# A minibinder against the helical face of an Acetobacterium rubrerythrin domain

A tyrosine near the C terminus marked one end of the site, a helical surface where leucines and a methionine lay among charged side chains. The target was a rubrerythrin diiron-binding domain-containing protein from Acetobacterium, and the binder was a 94-residue miniprotein. All structures were modeled, so every effect on binding is a prediction, not a measurement.

Target sequence: MNLQEYFLELSHVEKLGEDLYEEFSESCSEKLKPVVLAFSQEEAKHQRLMLDLSRDEHIKDEMVNKEIELILNQQIDHIKINGGKLDIHSEKEFFQFALQVEKNSIDIYSAQLSVYEKESNKYKMFKNITKEERKHMLFILDRLYELK

Starting binder: GVERFIREHRKEIMRAMDEDEPGDEIVRMAKRFADELMEEVEADRRAGRLGPDARENAVEYLEFELETVKADSDDPDEVREFAARVERKIARVR

Substitutions were always made in the binder, and each mutant was compared with the parent sequence, the best design up to that point.

## The flanks of the interface

Met17Leu replaced a helix 1 methionine that lay against target Lys131, Arg134 and Lys135, with a backbone hydrogen bond to Lys131. The substitution was predicted to favor binding and was carried forward. Leucine kept the packing on Arg134 and Lys135 but let go of Lys131. Its less flexible side chain may have settled more readily on their aliphatic stems.

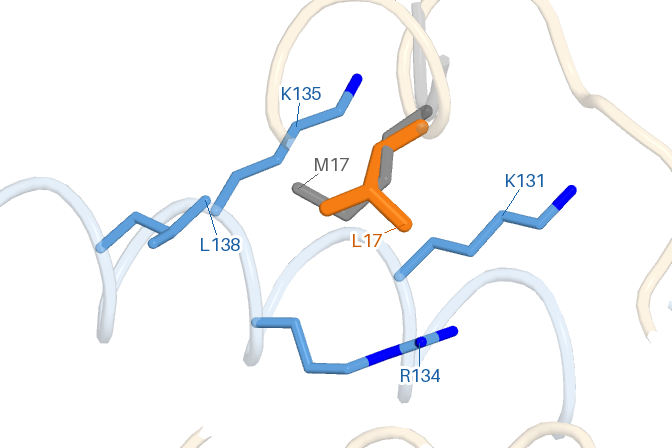
Met17Leu near target Lys131, Arg134, Lys135 and Leu138, with the old side chain gray, the new one orange and target residues blue. Here and below, any dashes link polar atoms that lie close in one sampled model; the description keeps to bonds found in a majority of the models.

Asp53Glu, Glu56Arg and Ala71Ser were combined in helix 3. Asp53 had touched target Lys148, Glu56 had formed a salt bridge with it, and Ala71 had made a backbone hydrogen bond to target Lys127. Relative to the parent sequence, the set lowered predicted affinity. Glu53 still touched Lys148 and Ser71 rested on target Arg134, but Arg56 brought a positive charge close to Lys148. Repulsion was a plausible cause, though it was not isolated.

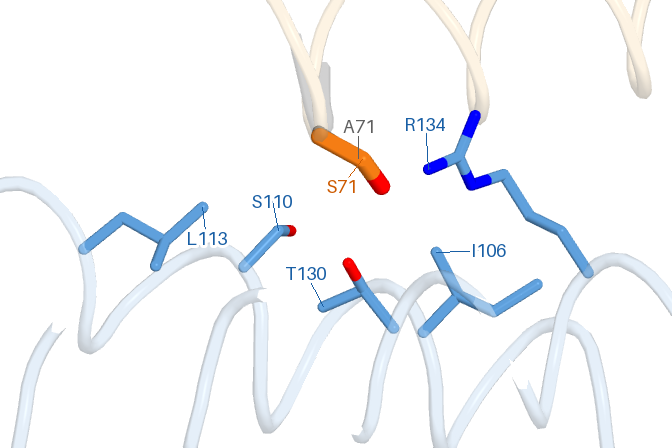
Ala71Ser with target Ile106, Ser110, Leu113, Thr130 and Arg134.

Glu3Gly removed a helix 1 side chain that had leaned on target Tyr145. The mutant matched the parent sequence in modeled binding and was not kept. Glycine scarcely reached the ring, suggesting that this peripheral contact contributed little.

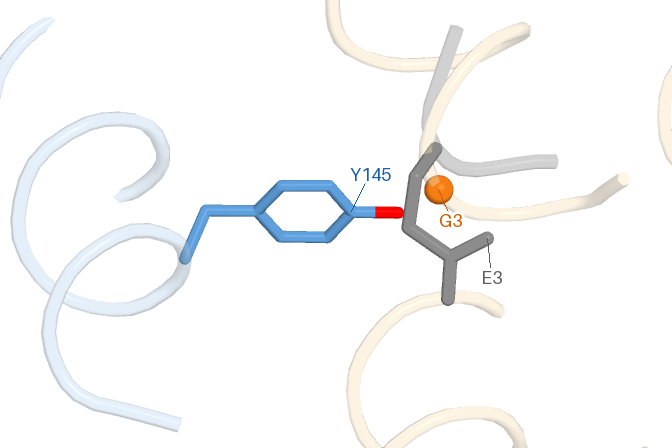
Glu3Gly beside target Tyr145.

## The middle of helix 3 and its surroundings

Glu56Asp, Glu60Ile and Glu67Gln came together. Glu56 and Glu60 had both paired with target Lys148, and Glu60 also lay on target Leu99 and Leu141. Glu67 had rested on target Lys103, Ile106 and Met137, near the like charge of Asp107. Next to the parent sequence, this mutant was predicted to bind far worse.

Both salt bridges vanished, although Ile60 stayed on the leucines. Gln67 left Met137 and hydrogen-bonded to the Lys103 backbone. Binder Phe64 slipped off target Arg134 and Leu141, and binder Ile13 off Leu138, while binder Thr68 met Arg134. The combined loss of charge pairing and central packing probably outweighed any relief of repulsion.

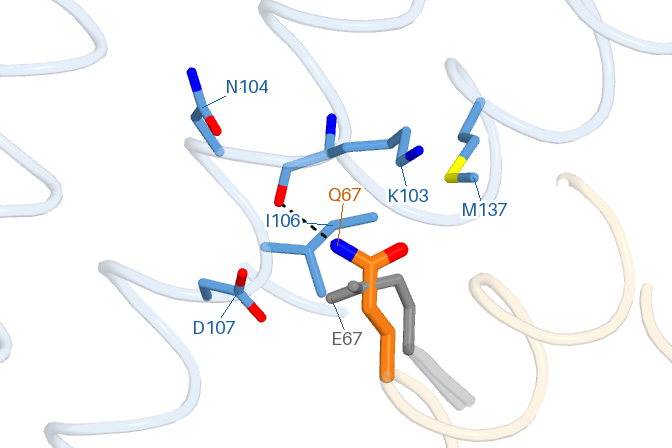
Glu67Gln with target Lys103, Asn104, Ile106, Asp107 and Met137.

The next mutant carried Glu3Arg, Glu56Met and Phe64Leu. Glu3 had touched target Tyr145, Glu56 had paired with Lys148, and Phe64 had covered Arg134, Met137, Leu138 and Leu141. Incorporating all three sharply reduced computed affinity. Arg3 only grazed the target, Met56 touched Lys148 without a charge to offer, and Leu64 fell short of Arg134. Any of these could have contributed.

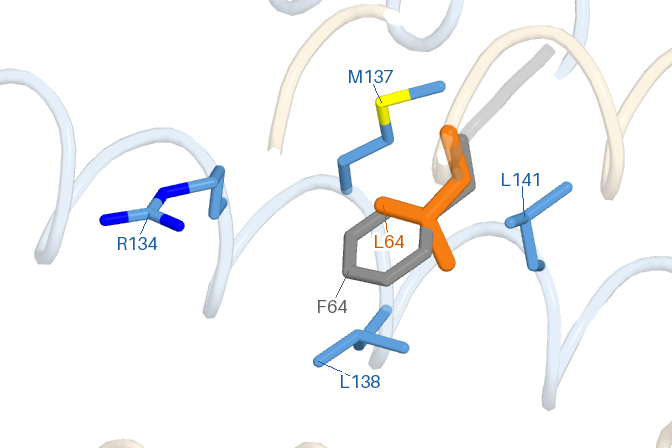
Phe64Leu with target Arg134, Met137, Leu138 and Leu141.

Met14Tyr, Asp18Met and Phe64Ile spanned both binding helices. Met14 had lain on target Lys135 and Leu138, Asp18 had paired with Lys135, and Phe64 had filled the central hydrophobic patch. The mutant appeared in the models to bind far less strongly than the parent sequence. No reliable bound arrangement emerged, so contacts could not identify a cause.

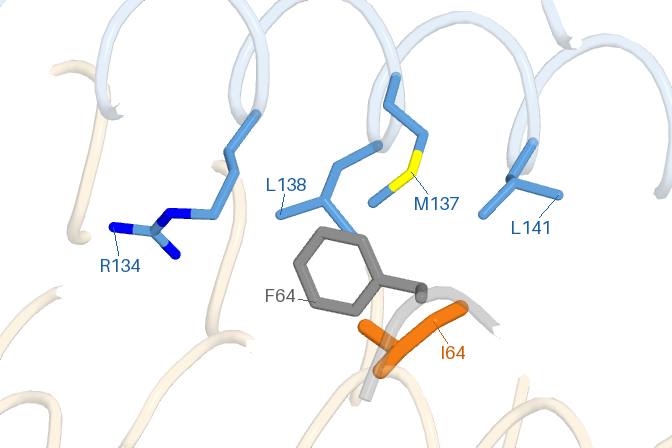
Phe64Ile with target Arg134, Met137, Leu138 and Leu141.

## Around the target's C-terminal end

Asn57Ser shortened a helix 3 residue that had hydrogen-bonded to target Lys148. It was predicted to favor binding and joined Leu17 in the parent sequence. Serine only brushed target Tyr145 and Lys148, but binder Tyr61, one turn along, now packed against target Leu141. The smaller residue may have let that ring settle closer.

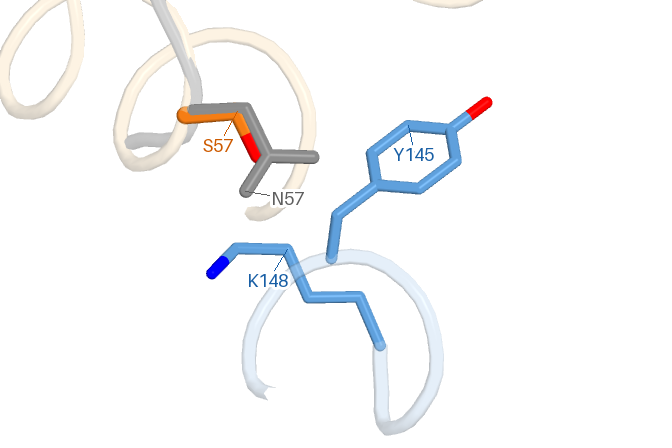
Asn57Ser beside target Tyr145 and Lys148.

Ile6Leu changed a helix 1 residue with no persistent target contact. Predicted affinity stayed at the parental baseline, and the substitution was set aside. Leucine made no lasting contact either, consistent with the neutral result.

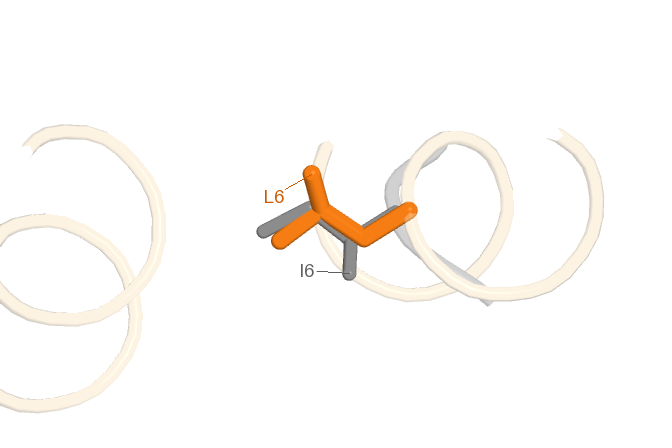
Ile6Leu, with no target residue near enough to be drawn.

Tyr61Phe removed the hydroxyl from the helix 3 ring resting on target Leu141. The mutant greatly underperformed the parent sequence in modeled binding. Phenylalanine made no stable contact. Binder Arg10 shifted its packing from target Asp142 to Leu141, hydrogen-bonding to that backbone, and binder Ala71 left target Thr130. The hydroxyl probably helped hold the ring in place, perhaps through a polar contact.

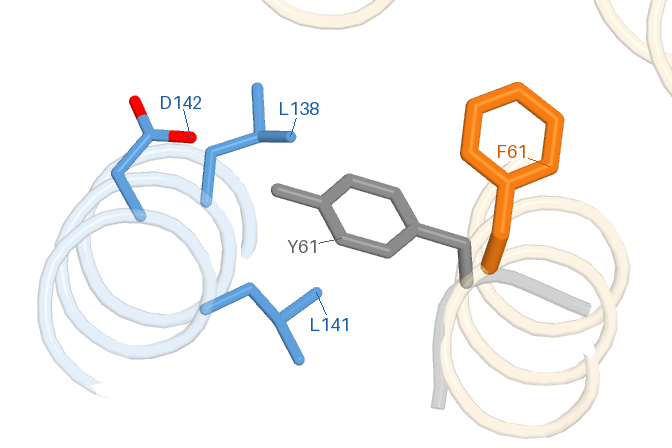
Tyr61Phe with target Leu138, Leu141 and Asp142.

## The face of helix 1

Arg10Lys, Met14His and Leu17Lys ran along one side of the helix. Arg10 had formed a salt bridge with target Asp142, Met14 had lain on Lys135 and Leu138, and Leu17 on Arg134 and Lys135. This mutant was predicted to bind far worse than the parent sequence, and could not be placed on the target with confidence. Replacing hydrophobic residues with polar ones, including a lysine facing positive charges, was a possible explanation.

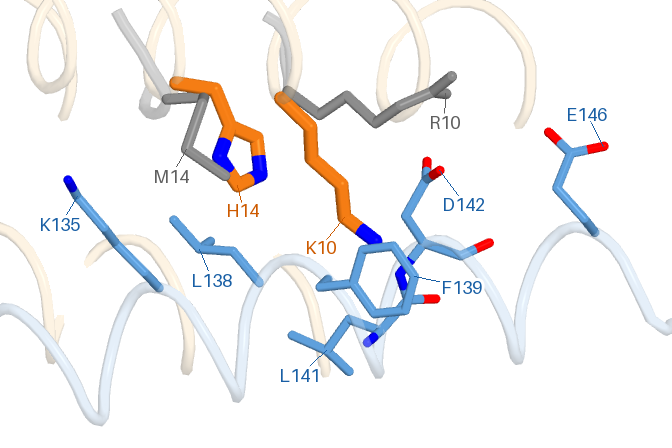
Arg10Lys and Met14His with target Lys135, Leu138, Phe139, Leu141, Asp142 and Glu146.

Arg7Asn replaced an arginine hydrogen-bonded to target Tyr145. Incorporating it left computed affinity essentially unaltered, and it was not retained. Asparagine had no steady partner, so the original bond seemed dispensable.

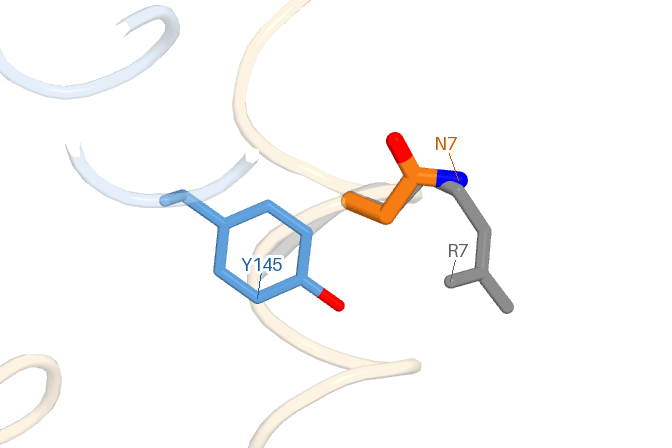
Arg7Asn beside target Tyr145.

## Across both binding helices

Met14Glu, Glu60Lys and Glu63Asp were introduced together. Met14 had packed against target Lys135 and Leu138, Glu60 had lain on Leu99 and Leu141 while pairing with Lys148, and Glu63 had paired with Lys103. The mutant seemed, by prediction, to bind less strongly than the parent sequence.

Asp63 preserved its salt bridge, but Glu14 hardly reached Leu138. Lys60 extended its packing to target Leu144, yet neither it nor binder Glu56 now paired with Lys148, and binder Tyr61 left Leu141. The changes at 14 and 60 were the likelier causes.

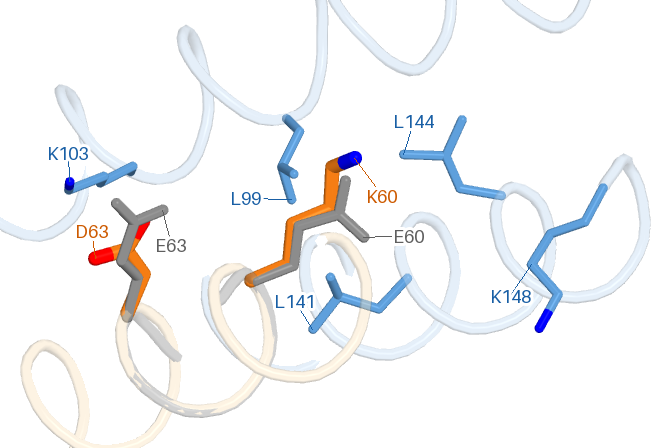
Glu60Lys and Glu63Asp with target Leu99, Lys103, Leu141, Leu144 and Lys148.

Phe64Leu was then made alone, replacing the ring that spanned target Arg134, Met137, Leu138 and Leu141. It was unfavorable to modeled binding. Leucine kept the hydrophobic partners but missed Arg134, and binder Ala71 lost that arginine too. The broad aromatic face apparently covered the patch more fully.

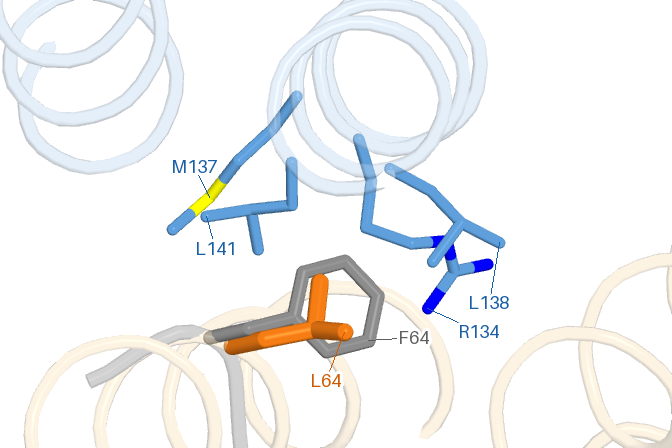
Phe64Leu alone, with target Arg134, Met137, Leu138 and Leu141.

Ile6Leu, Arg7Tyr and Thr68Asn formed the next mutant. Ile6 had lacked a steady partner, Arg7 had hydrogen-bonded to target Tyr145, and Thr68 in helix 3 had only skimmed target Arg134. The combination raised predicted affinity over the parent sequence, and all three were carried forward.

Leu6 now packed against Tyr145, which Tyr7 merely grazed, and Asn68 hydrogen-bonded to Arg134, while binder Ala71 left target Thr130. An amide is a suitable acceptor for arginine, so that bond may have helped. Ile6Leu had been neutral alone, and no single substitution could be credited.

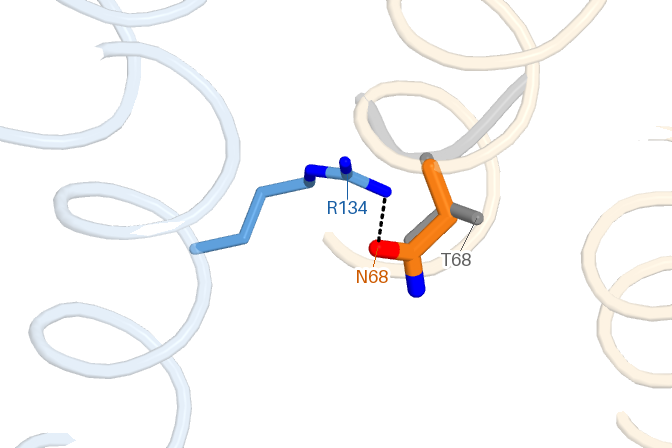
Thr68Asn beside target Arg134.

Arg10Asn, Glu63Gln and Lys70Arg followed. Arg10 had paired with target Asp142 and Glu146 and lain on Tyr145, Glu63 had touched Lys103, and Lys70 had paired with Asp107. The mutant underperformed the parent sequence in predicted binding. Gln63 and Arg70 kept the old interactions, whereas Asn10 traded its salt bridges for a hydrogen bond to Asp142 and packing on target Leu138. The lost charge and reach at 10 were the leading suspects.

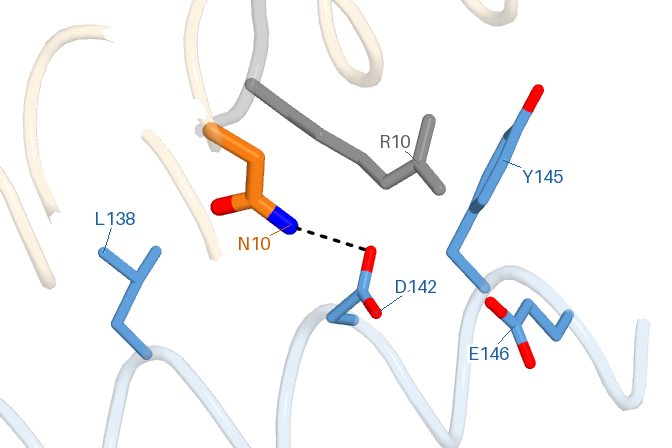
Arg10Asn with target Leu138, Asp142, Tyr145 and Glu146.

Ala71Pro altered a residue near the end of helix 3 that had touched target Arg134 and made a backbone hydrogen bond to Lys127. Next to the parent sequence, it was expected to bind far worse, and no trustworthy complex was obtained. Proline lacks a backbone amide hydrogen and may have distorted the helix.

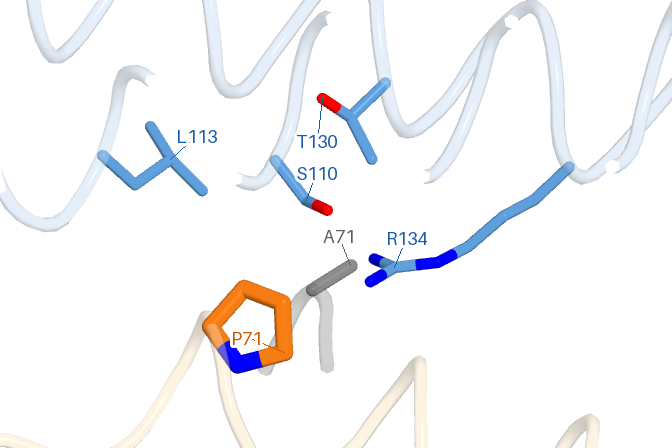
Ala71Pro with target Ser110, Leu113, Thr130 and Arg134.

Lys11Arg, Leu17Val and Glu60Leu were combined. Lys11 had barely reached target Asp142, Leu17 had rested on Arg134 and Lys135, and Glu60 had covered Leu99 and Leu141 while pairing with Lys148. Together they left computed affinity about unchanged and were not adopted.

Arg11 paired with Asp142 and touched target Leu138, Val17 moved to target Lys131, and Leu60 kept the packing without the salt bridge. Binder Met14 gained Arg134 and binder Tyr61 hydrogen-bonded to Asp142, but binder Arg10 lost target Glu146 and binder Glu56 left Lys148. Gains and losses may have canceled.

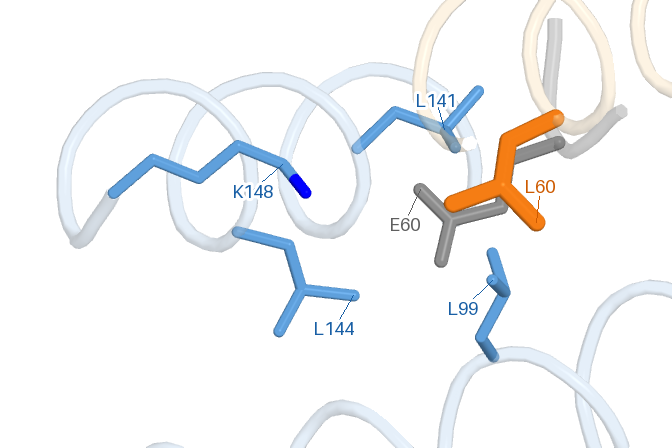
Glu60Leu with target Leu99, Leu141, Leu144 and Lys148.

## The whole interface

The best design carried Ile6Leu, Arg7Tyr, Met17Leu, Asn57Ser and Thr68Asn. Its interface was modeled with confidence, and it was predicted to bind far better than the starting binder.

Final binder: GVERFLYEHRKEIMRALDEDEPGDEIVRMAKRFADELMEEVEADRRAGRLGPDARESAVEYLEFELENVKADSDDPDEVREFAARVERKIARVR

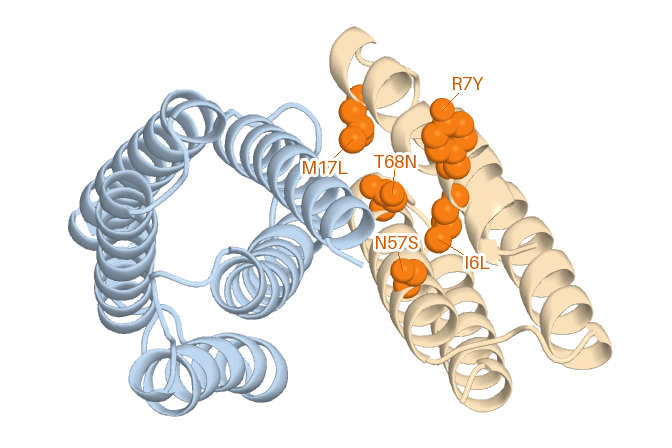
The final complex, with the target pale blue, the binder pale orange and side chains differing from the start as orange spheres.

The predictions favored two aromatic residues at the binder's center: Phe64 across target Arg134, Met137, Leu138 and Leu141, and Tyr61, whose hydroxyl could reach the Leu141 backbone in the final model. They also favored a small serine at 57, leucine at 17 and, less directly, hydrophobic Met14 against target Leu138.

Around that center, the preferred designs matched the target's charges, with binder Arg10 facing Asp142 and Glu146, acidic residues at 56 and 60 near Lys148, and a basic residue at 70 facing Asp107. Binder Asp18, Asp20, Asp72 and Asp74 met further basic residues, though none was tested alone. Leu6 and Asn68 were supported only as part of a combination, while positions 3 and 7 tolerated change.

The models argued against leucine at 64, loss of the Tyr61 hydroxyl and proline at 71. From combined substitutions only, they also discouraged polar residues at 14, a short neutral residue at 10 and positive charges facing target Lys148.